# Substitutions in a minibinder against a ferric uptake regulation protein

The target was the ferric uptake regulation protein from Bacteroidales.

Target sequence: MIVTSLEDLRSRLRAYVSENGLRHTPERYSILEVAYNLKKIFTPDDLFDLTRENGLPVSLSTVYNTLTLLERCGIVLRLPSPETKYQYLMASFAEQCPLLFCTECAQFSTYYRRNVKSILADKDLRPPRFSYRQAIICLYGICDKCRKKQSALKKAADKAAPKKKK

Starting binder sequence: SEEEQERIDDLMDEVYDEVQLLIDLLEDGEDGADEAYERIRAKLEELKRLMSPEEYQEFKELVEFFASVNADDATAERVREFIRSQ

Predicted complex (target, then binder):
């Protein structure tokens, strides 16, 4: 995946921290590197567990706070889920792959679409008087597994139905 | 060329379809995974000849991401390891 090198991302975070008068802490950049190498949708707990596996002595609250900064820098994206838990993805992946949210099982999946970048760059989508940093496609519906489950439950219910009296 | 790009696009579509089939077979415990691996490998070999090394590496990263989102953790790791080795 392209795009932006880890050092470019470090520079974005460093600039944001400086511009907002925040203290530079080494833990933030270590967490960024762990997230940079993560190639899936993740929760803050997923990222925290991976920092533990990598031997980084960071607290869960530091992970949450760092994700907030990474979101504000445009490095990660918080996914538009109606669920209460927060889910994140590196912005570079989110910009290239449509996301599918199943309203029955609350799981994300993705679908390959060769022209996603050109669809998102289409001038007909550009809002007037607005500078956007990121755009994604997210479709809400019912996944194939849930659709098959509902079909099987309906067939079982139809077989169990009482016979009509003549 | 336009013909070459159309072949690349078709192969990319086919790789995603086969990877989704492979995921389904592995998660359901069904036969046929070995054949799906071989079909994916063959398509990736052709893509490797048609794409620049940078384009090919980028495509593999997208396929790994696809597997990570669409499969359970154990299946996704198997698929990523396979793709990475190609």
């Amino acid at each position: 995946m392209i795009v932006t090198s880890l050092e470019d991302l470090r520079s974005r975070l460093r600039a944001y921290v400086s511009e907002n008068g925040l203290r530079h802490t080494p833990e933030r950049y270590s967490i960024l590197e762990v997230a940079y190498n993560l190639k899936k949708i993740f929760t803050p707990d997923d990222l925290f567990d991976l920092t533990r596996e990598n031997g980084l002595p960071v607290s869960l609250s530091t992970v949450y706070n760092t994700l907030t900064l990474l979101e504000r820098c445009g490095i990660v994206l918080r996914l538009p889920s109606p669920e209460t838990k927060y889910q994140y993805l590196m912005a570079s992946f989110a910009e290239q792959c449509p996301l599918l949210f199943c309203t029955e099982c609350a799981q994300f999946s993705t679908y390959y679409r060769r022209n996603v970048k050109s669809i998102l760059a289409d001038k007909d989508l550009r809002p007037p008087r607005f500078s956007y940093r990121q755009a994604i496609i997210c479709l809400y519906g019912i996944c194939d597994k849930c659709r098959k489950k509902q079909s099987a439950l309906k067939k079982a219910a139809d077989k169990a139905a009482p016979k009509k009296k003549k | 060329s336009e013909e070459e790009q159309e072949r690349i696009d078709d192969l990319m579509d086919e790789v995603y379809d086969e990877v989704q089939l492979l995921i389904d077979l592995l998660e359901d415990g069904e036969d046929g995974a070995d054949e799906a691996y071989e079909r994916i490998r063959a398509k990736l070999e052709e893509l490797k000849r048609l794409m620049s090394p940078e384009e090919y590496q980028e495509f593999k990263e997208l396929v790994e991401f696809f597997a990570s989102v669409n499969a359970d953790d154990a299946t996704a790791e198997r698929v990523r390891e396979f793709i990475r080795s190609q």

All structures and binding effects described here were computed, and none should be taken as an experimental finding.

1. L62->T yielded a binder predicted to grip the target less firmly than the starting design. In the binder's third helix, L62 had rested against target M1. Threonine is shorter, more polar and less at home in a helix, so it may have weakened a hydrophobic contact. The variant could not be placed reliably on the target, however, and leucine stayed.

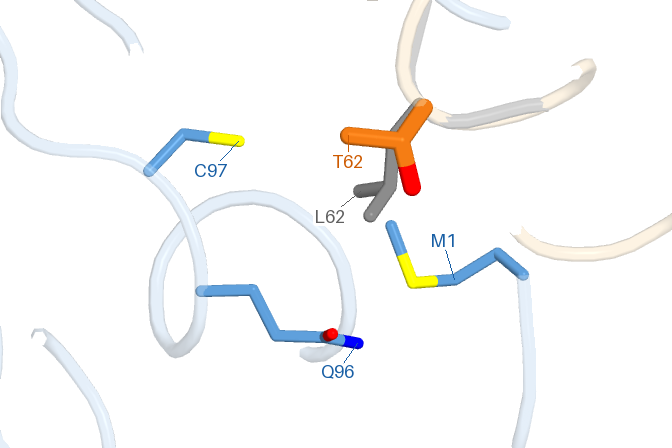
L62->T laid onto the earlier design's pose, with the old side chain gray, the new one orange, and target M1, Q96 and C97 blue. Throughout, dashed lines are the polar contacts of just the one model drawn; some don't hold up in repeat predictions, and the text doesn't count them.

2. After D13->E, predicted affinity for the target improved. In the binder's first helix, both aspartate and glutamate touched target Y112 and formed a salt bridge with R114 in the same target loop. The extra methylene may have let the charges meet more comfortably, although the contacts themselves did not explain the gain. This became the best design so far.

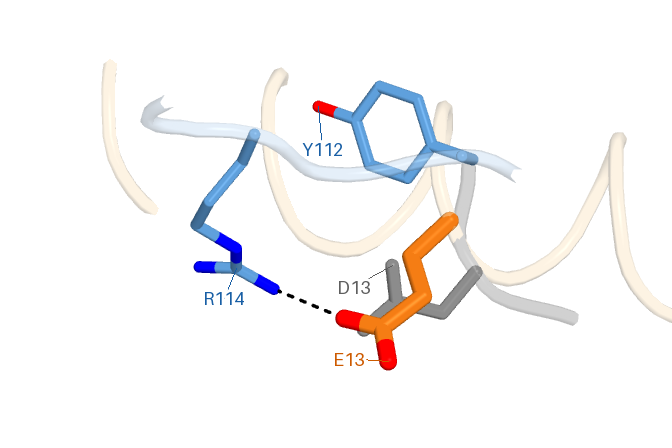
D13->E beside target Y112 and R114.

3. In modelled binding, the M12->V variant was about level with the best design so far. The smaller, branched valine kept methionine's contact from the first helix to target Y112, suggesting that this contact did not require a long side chain. Methionine was retained.

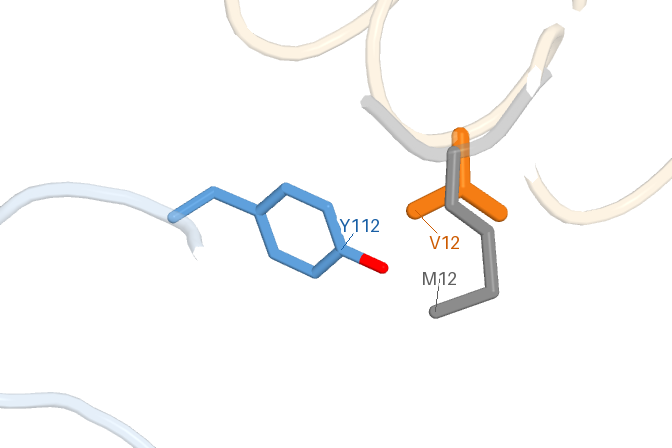
M12->V beside target Y112.

4. When E58->L/F65->Y was introduced, predicted binding weakened greatly. In the third helix, binder E58 had touched target I2, while binder F65 had nestled among target K40, L89, F93 and C97. Adding a hydroxyl to that largely nonpolar patch may have been costly, but with two substitutions and no dependable model of the complex, the cause remained open. Neither was kept.

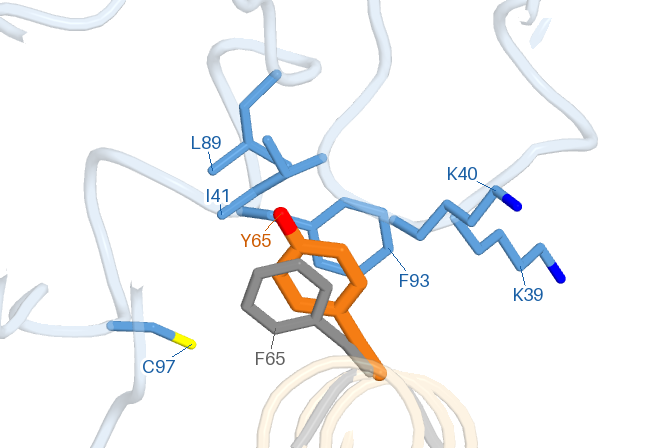
F65->Y laid onto the earlier design's pose, among target K39, K40, I41, L89, F93 and C97.

5. Computed engagement of the target by the Y16->F variant intensified sharply. Both rings lay against target Y112 from the first helix, so removing the hydroxyl may have spared the cost of partly burying a polar group. Elsewhere, binder E13 gained packing and a backbone hydrogen bond with target R114. Binder E61 traded a salt bridge with target K39 for a hydrogen bond to target Y36, and binder F65 lost touch with target C97. F16 joined E13 in the best design so far.

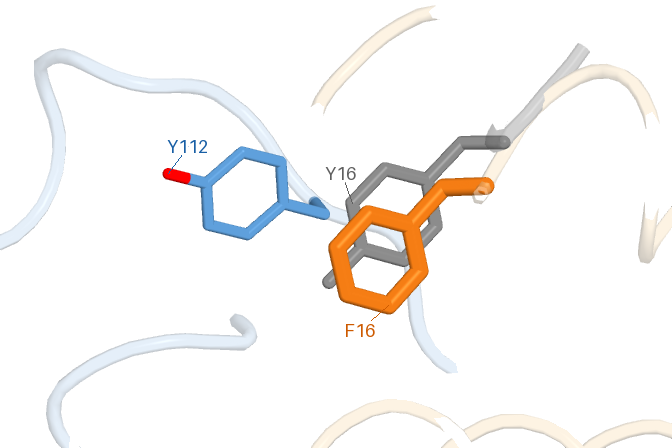
Y16->F beside target Y112.

6. The prediction was that M12->Y/E58->I weakened binding severely. Binder Y12 kept the contact with target Y112 and also reached target M1. Binder E58 had touched target M1 and V3 and hydrogen-bonded to the backbone of I2; isoleucine met only V3, which binder L62 no longer reached. Bulky replacements may have fitted poorly around the start of the target chain, but their effects could not be separated, and both were dropped.

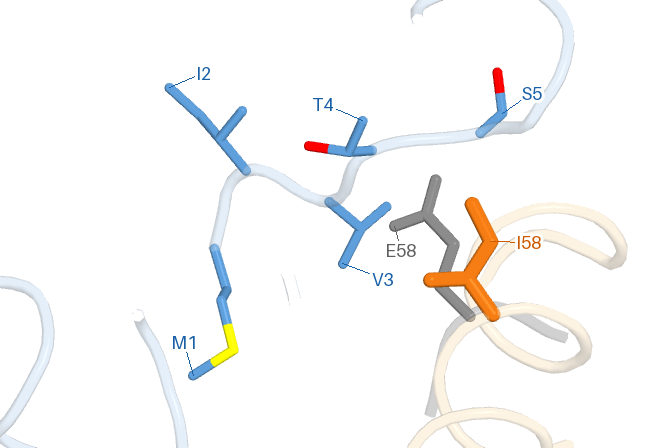
E58->I beside target M1, I2, V3, T4 and S5.

7. S68->W gave a binder expected to hold the target less firmly than the best design so far. The third-helix serine had touched target K40 and hydrogen-bonded to the backbone of target K39. Tryptophan leaned on both lysines without that bond. Its large ring probably suited this loop poorly, and it was not carried forward.

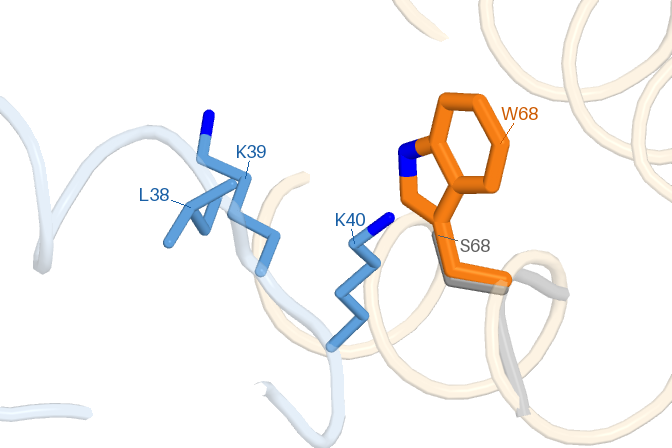
S68->W beside target L38, K39 and K40.

8. Predicted affinity after N70->M was greatly reduced. Both side chains lay against the target strand at S109 and T110, but only asparagine hydrogen-bonded to the T110 backbone. Binder E61 also lost its bond to target Y36, and binder L62 its contact with target V3. The amide likely anchored the third helix in a way that nonpolar contact could not, and N70 stayed.

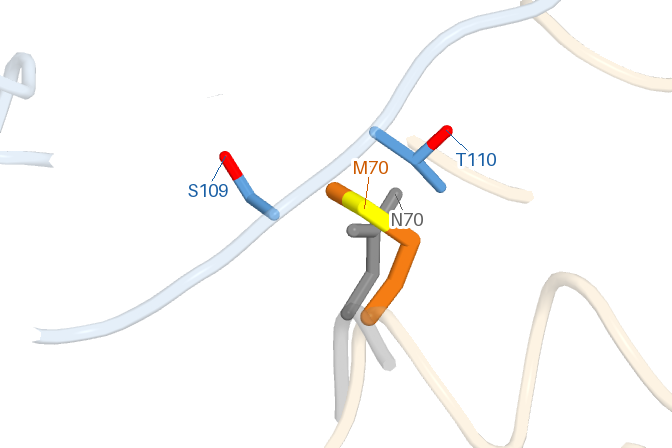
N70->M beside target S109 and T110.

9. In modelled binding, the E13->I/E27->W variant was impaired. Binder E13 had spanned target Y112, R113 and R114, holding the last through a salt bridge and a backbone hydrogen bond. Isoleucine touched only Y112, and binder D9 stopped packing against R114. Farther along the first helix, E27 had grazed target K145, whereas tryptophan found no lasting partner. The losses around position 13 seemed the likelier cause, though this was not isolated. Both glutamates remained.

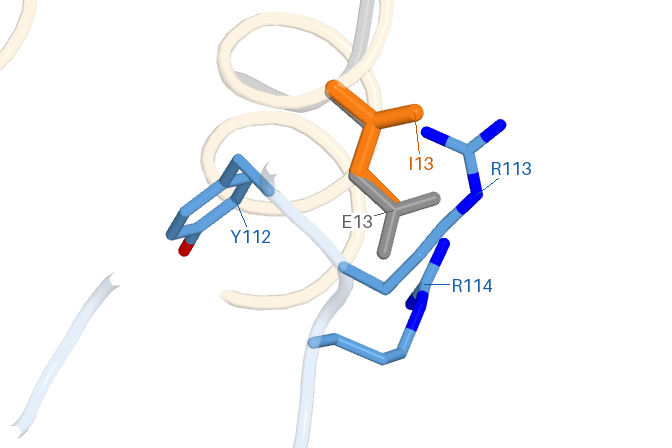
E13->I beside target Y112, R113 and R114.

10. With E45->R/E58->S introduced, predicted binding stayed about the same. Position 45, in the binder's second helix, made no persistent target contact with either charge. Binder S58 kept the contact with target M1 and the bond to the I2 backbone, and replaced packing against V3 with a backbone hydrogen bond. Binder M12 and E54 newly touched target I2 and M1, respectively. A small residue thus seemed acceptable at position 58, but the pair was not adopted.

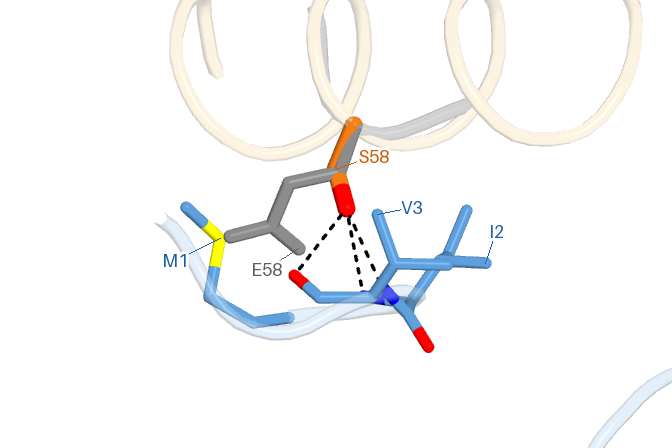
E58->S beside target M1, I2 and V3.

11. Computed engagement of the target by the E27->R/F65->Y variant waned. Binder R27 put a positive charge near target K145. Binder Y65 kept phenylalanine's contacts with target K39, K40, L89 and F93, adding packing and a backbone hydrogen bond with M90. Binder F66 and V69 reached target F93, but binder E61 lost target Y36, and binder L62 lost target C97 and Y112. Charge repulsion, a less favorable seating of the third helix, or both may have outweighed the new bond. Neither substitution was kept.

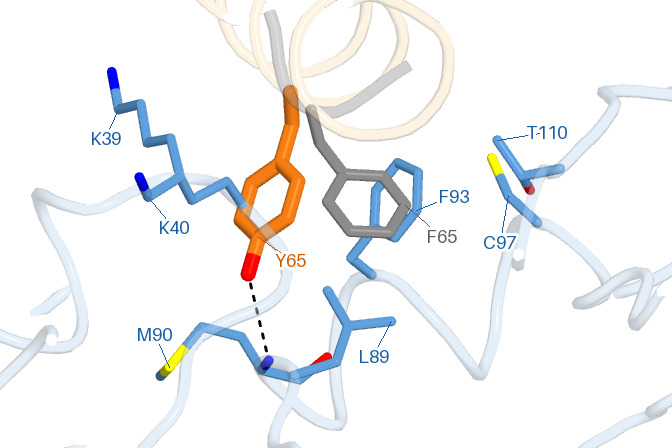
F65->Y among target K39, K40, L89, M90, F93, C97 and T110.

12. The prediction for F65->M was essentially unchanged binding. Methionine kept target K39 and F93, gave up K40 and L89, and picked up M90. Binder F66 and V69 gained target F93, while binder E61 lost target Y36 and binder L62 lost target V3 and C97. A flexible hydrophobic side chain apparently could stand in for the ring, but phenylalanine stayed.

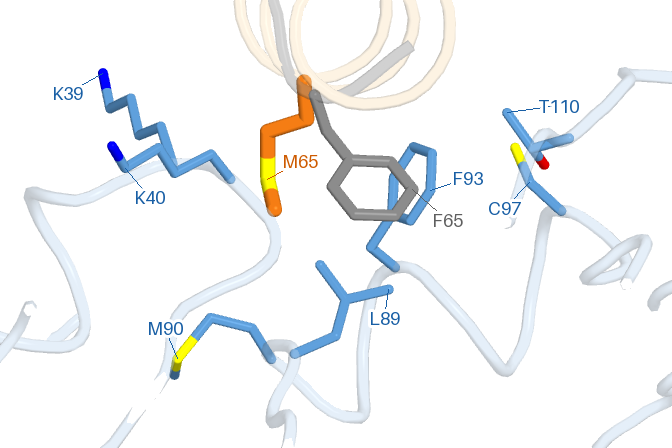
F65->M among target K39, K40, L89, M90, F93, C97 and T110.

13. E58->A/S68->G yielded a binder predicted to grip the target more firmly than the best design so far. Binder A58 touched only target V3, and binder G68 merely brushed target K39 and K40; both positions lost their hydrogen bonds to the target backbone. Binder M12 and F59 now met target M1, binder F65 exchanged target K40 and L89 for M90, and binder L62 lost target C97. Smaller residues may have let the third helix settle better, though neither substitution could be credited alone. Both were carried forward.

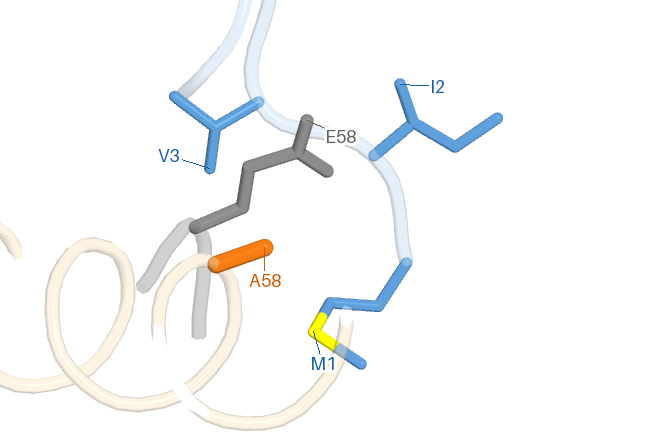
E58->A beside target M1, I2 and V3.

14. Predicted affinity after E27->D was about the same. In the best design so far, binder E27 formed a salt bridge with K145 on a target helix, while the shorter aspartate made no stable target contact. The bridge probably contributed little, as is common for charge pairs exposed to water. Glutamate was retained.

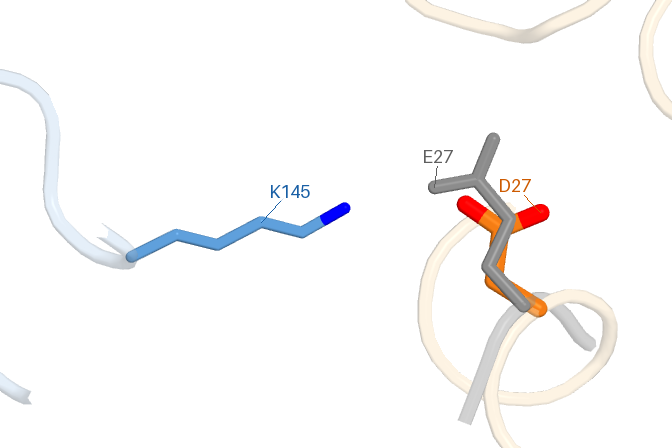
E27->D beside target K145.

15. In modelled binding, the F66->M variant was essentially unchanged. From the third helix, phenylalanine had touched target F93, T110 and Y111, whereas methionine reached only T110. Binder F16 and L62 gained target C97, binder F65 swapped target M90 for K40, and binder V69 lost target F93. These gains and losses may have balanced out, and F66 stayed.

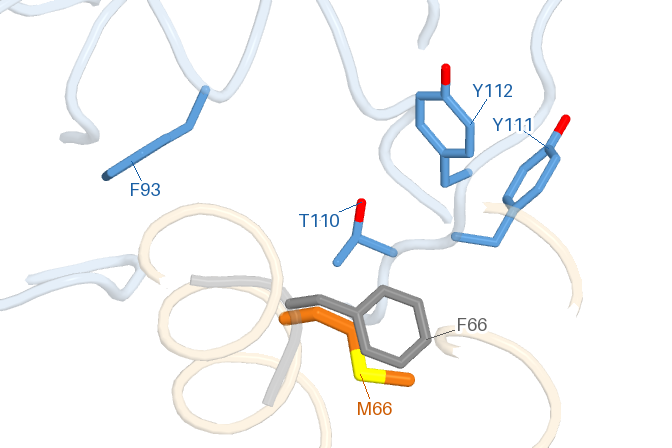
F66->M beside target F93, T110, Y111 and Y112.

The best design overall was variant 13, which carried D13->E/Y16->F/E58->A/S68->G. It was predicted to bind far better than the starting design, and its interface was modelled with confidence.

Final binder sequence: SEEEQERIDDLMEEVFDEVQLLIDLLEDGEDGADEAYERIRAKLEELKRLMSPEEYQAFKELVEFFAGVNADDATAERVREFIRSQ

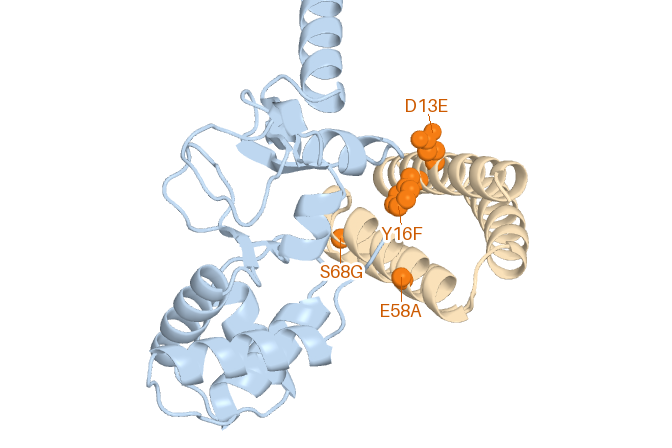
The whole final complex, with the target pale blue, the binder pale orange, and the side chains that differ from the start as orange spheres.

Taken together, the predictions favored a binder that held this target mainly through two helices. On the first, they favored glutamate at position 13, facing target R114, and phenylalanine over tyrosine at 16, against target Y112. Methionine or valine served at 12. In the final model, binder D10 and D17 added salt bridges to target R114 and R113, respectively.

On the third helix, they favored leucine over threonine at 62, and phenylalanine or methionine at 65 and 66, with methionine tested at one position at a time. Together with binder V69, these formed a hydrophobic face around target F93 and T110. Asparagine at 70, bonded to the target T110 backbone, was strongly preferred to methionine. Small residues at 58 and 68 were favored as a pair, even at the cost of hydrogen bonds, while the salt bridge from position 27 appeared dispensable.

The predictions argued against tryptophan at binder position 68. Less certainly, because they appeared only in paired substitutions, they also disfavored tyrosine at 12 or 65, isoleucine at 13, leucine or isoleucine at 58, and arginine or tryptophan at 27.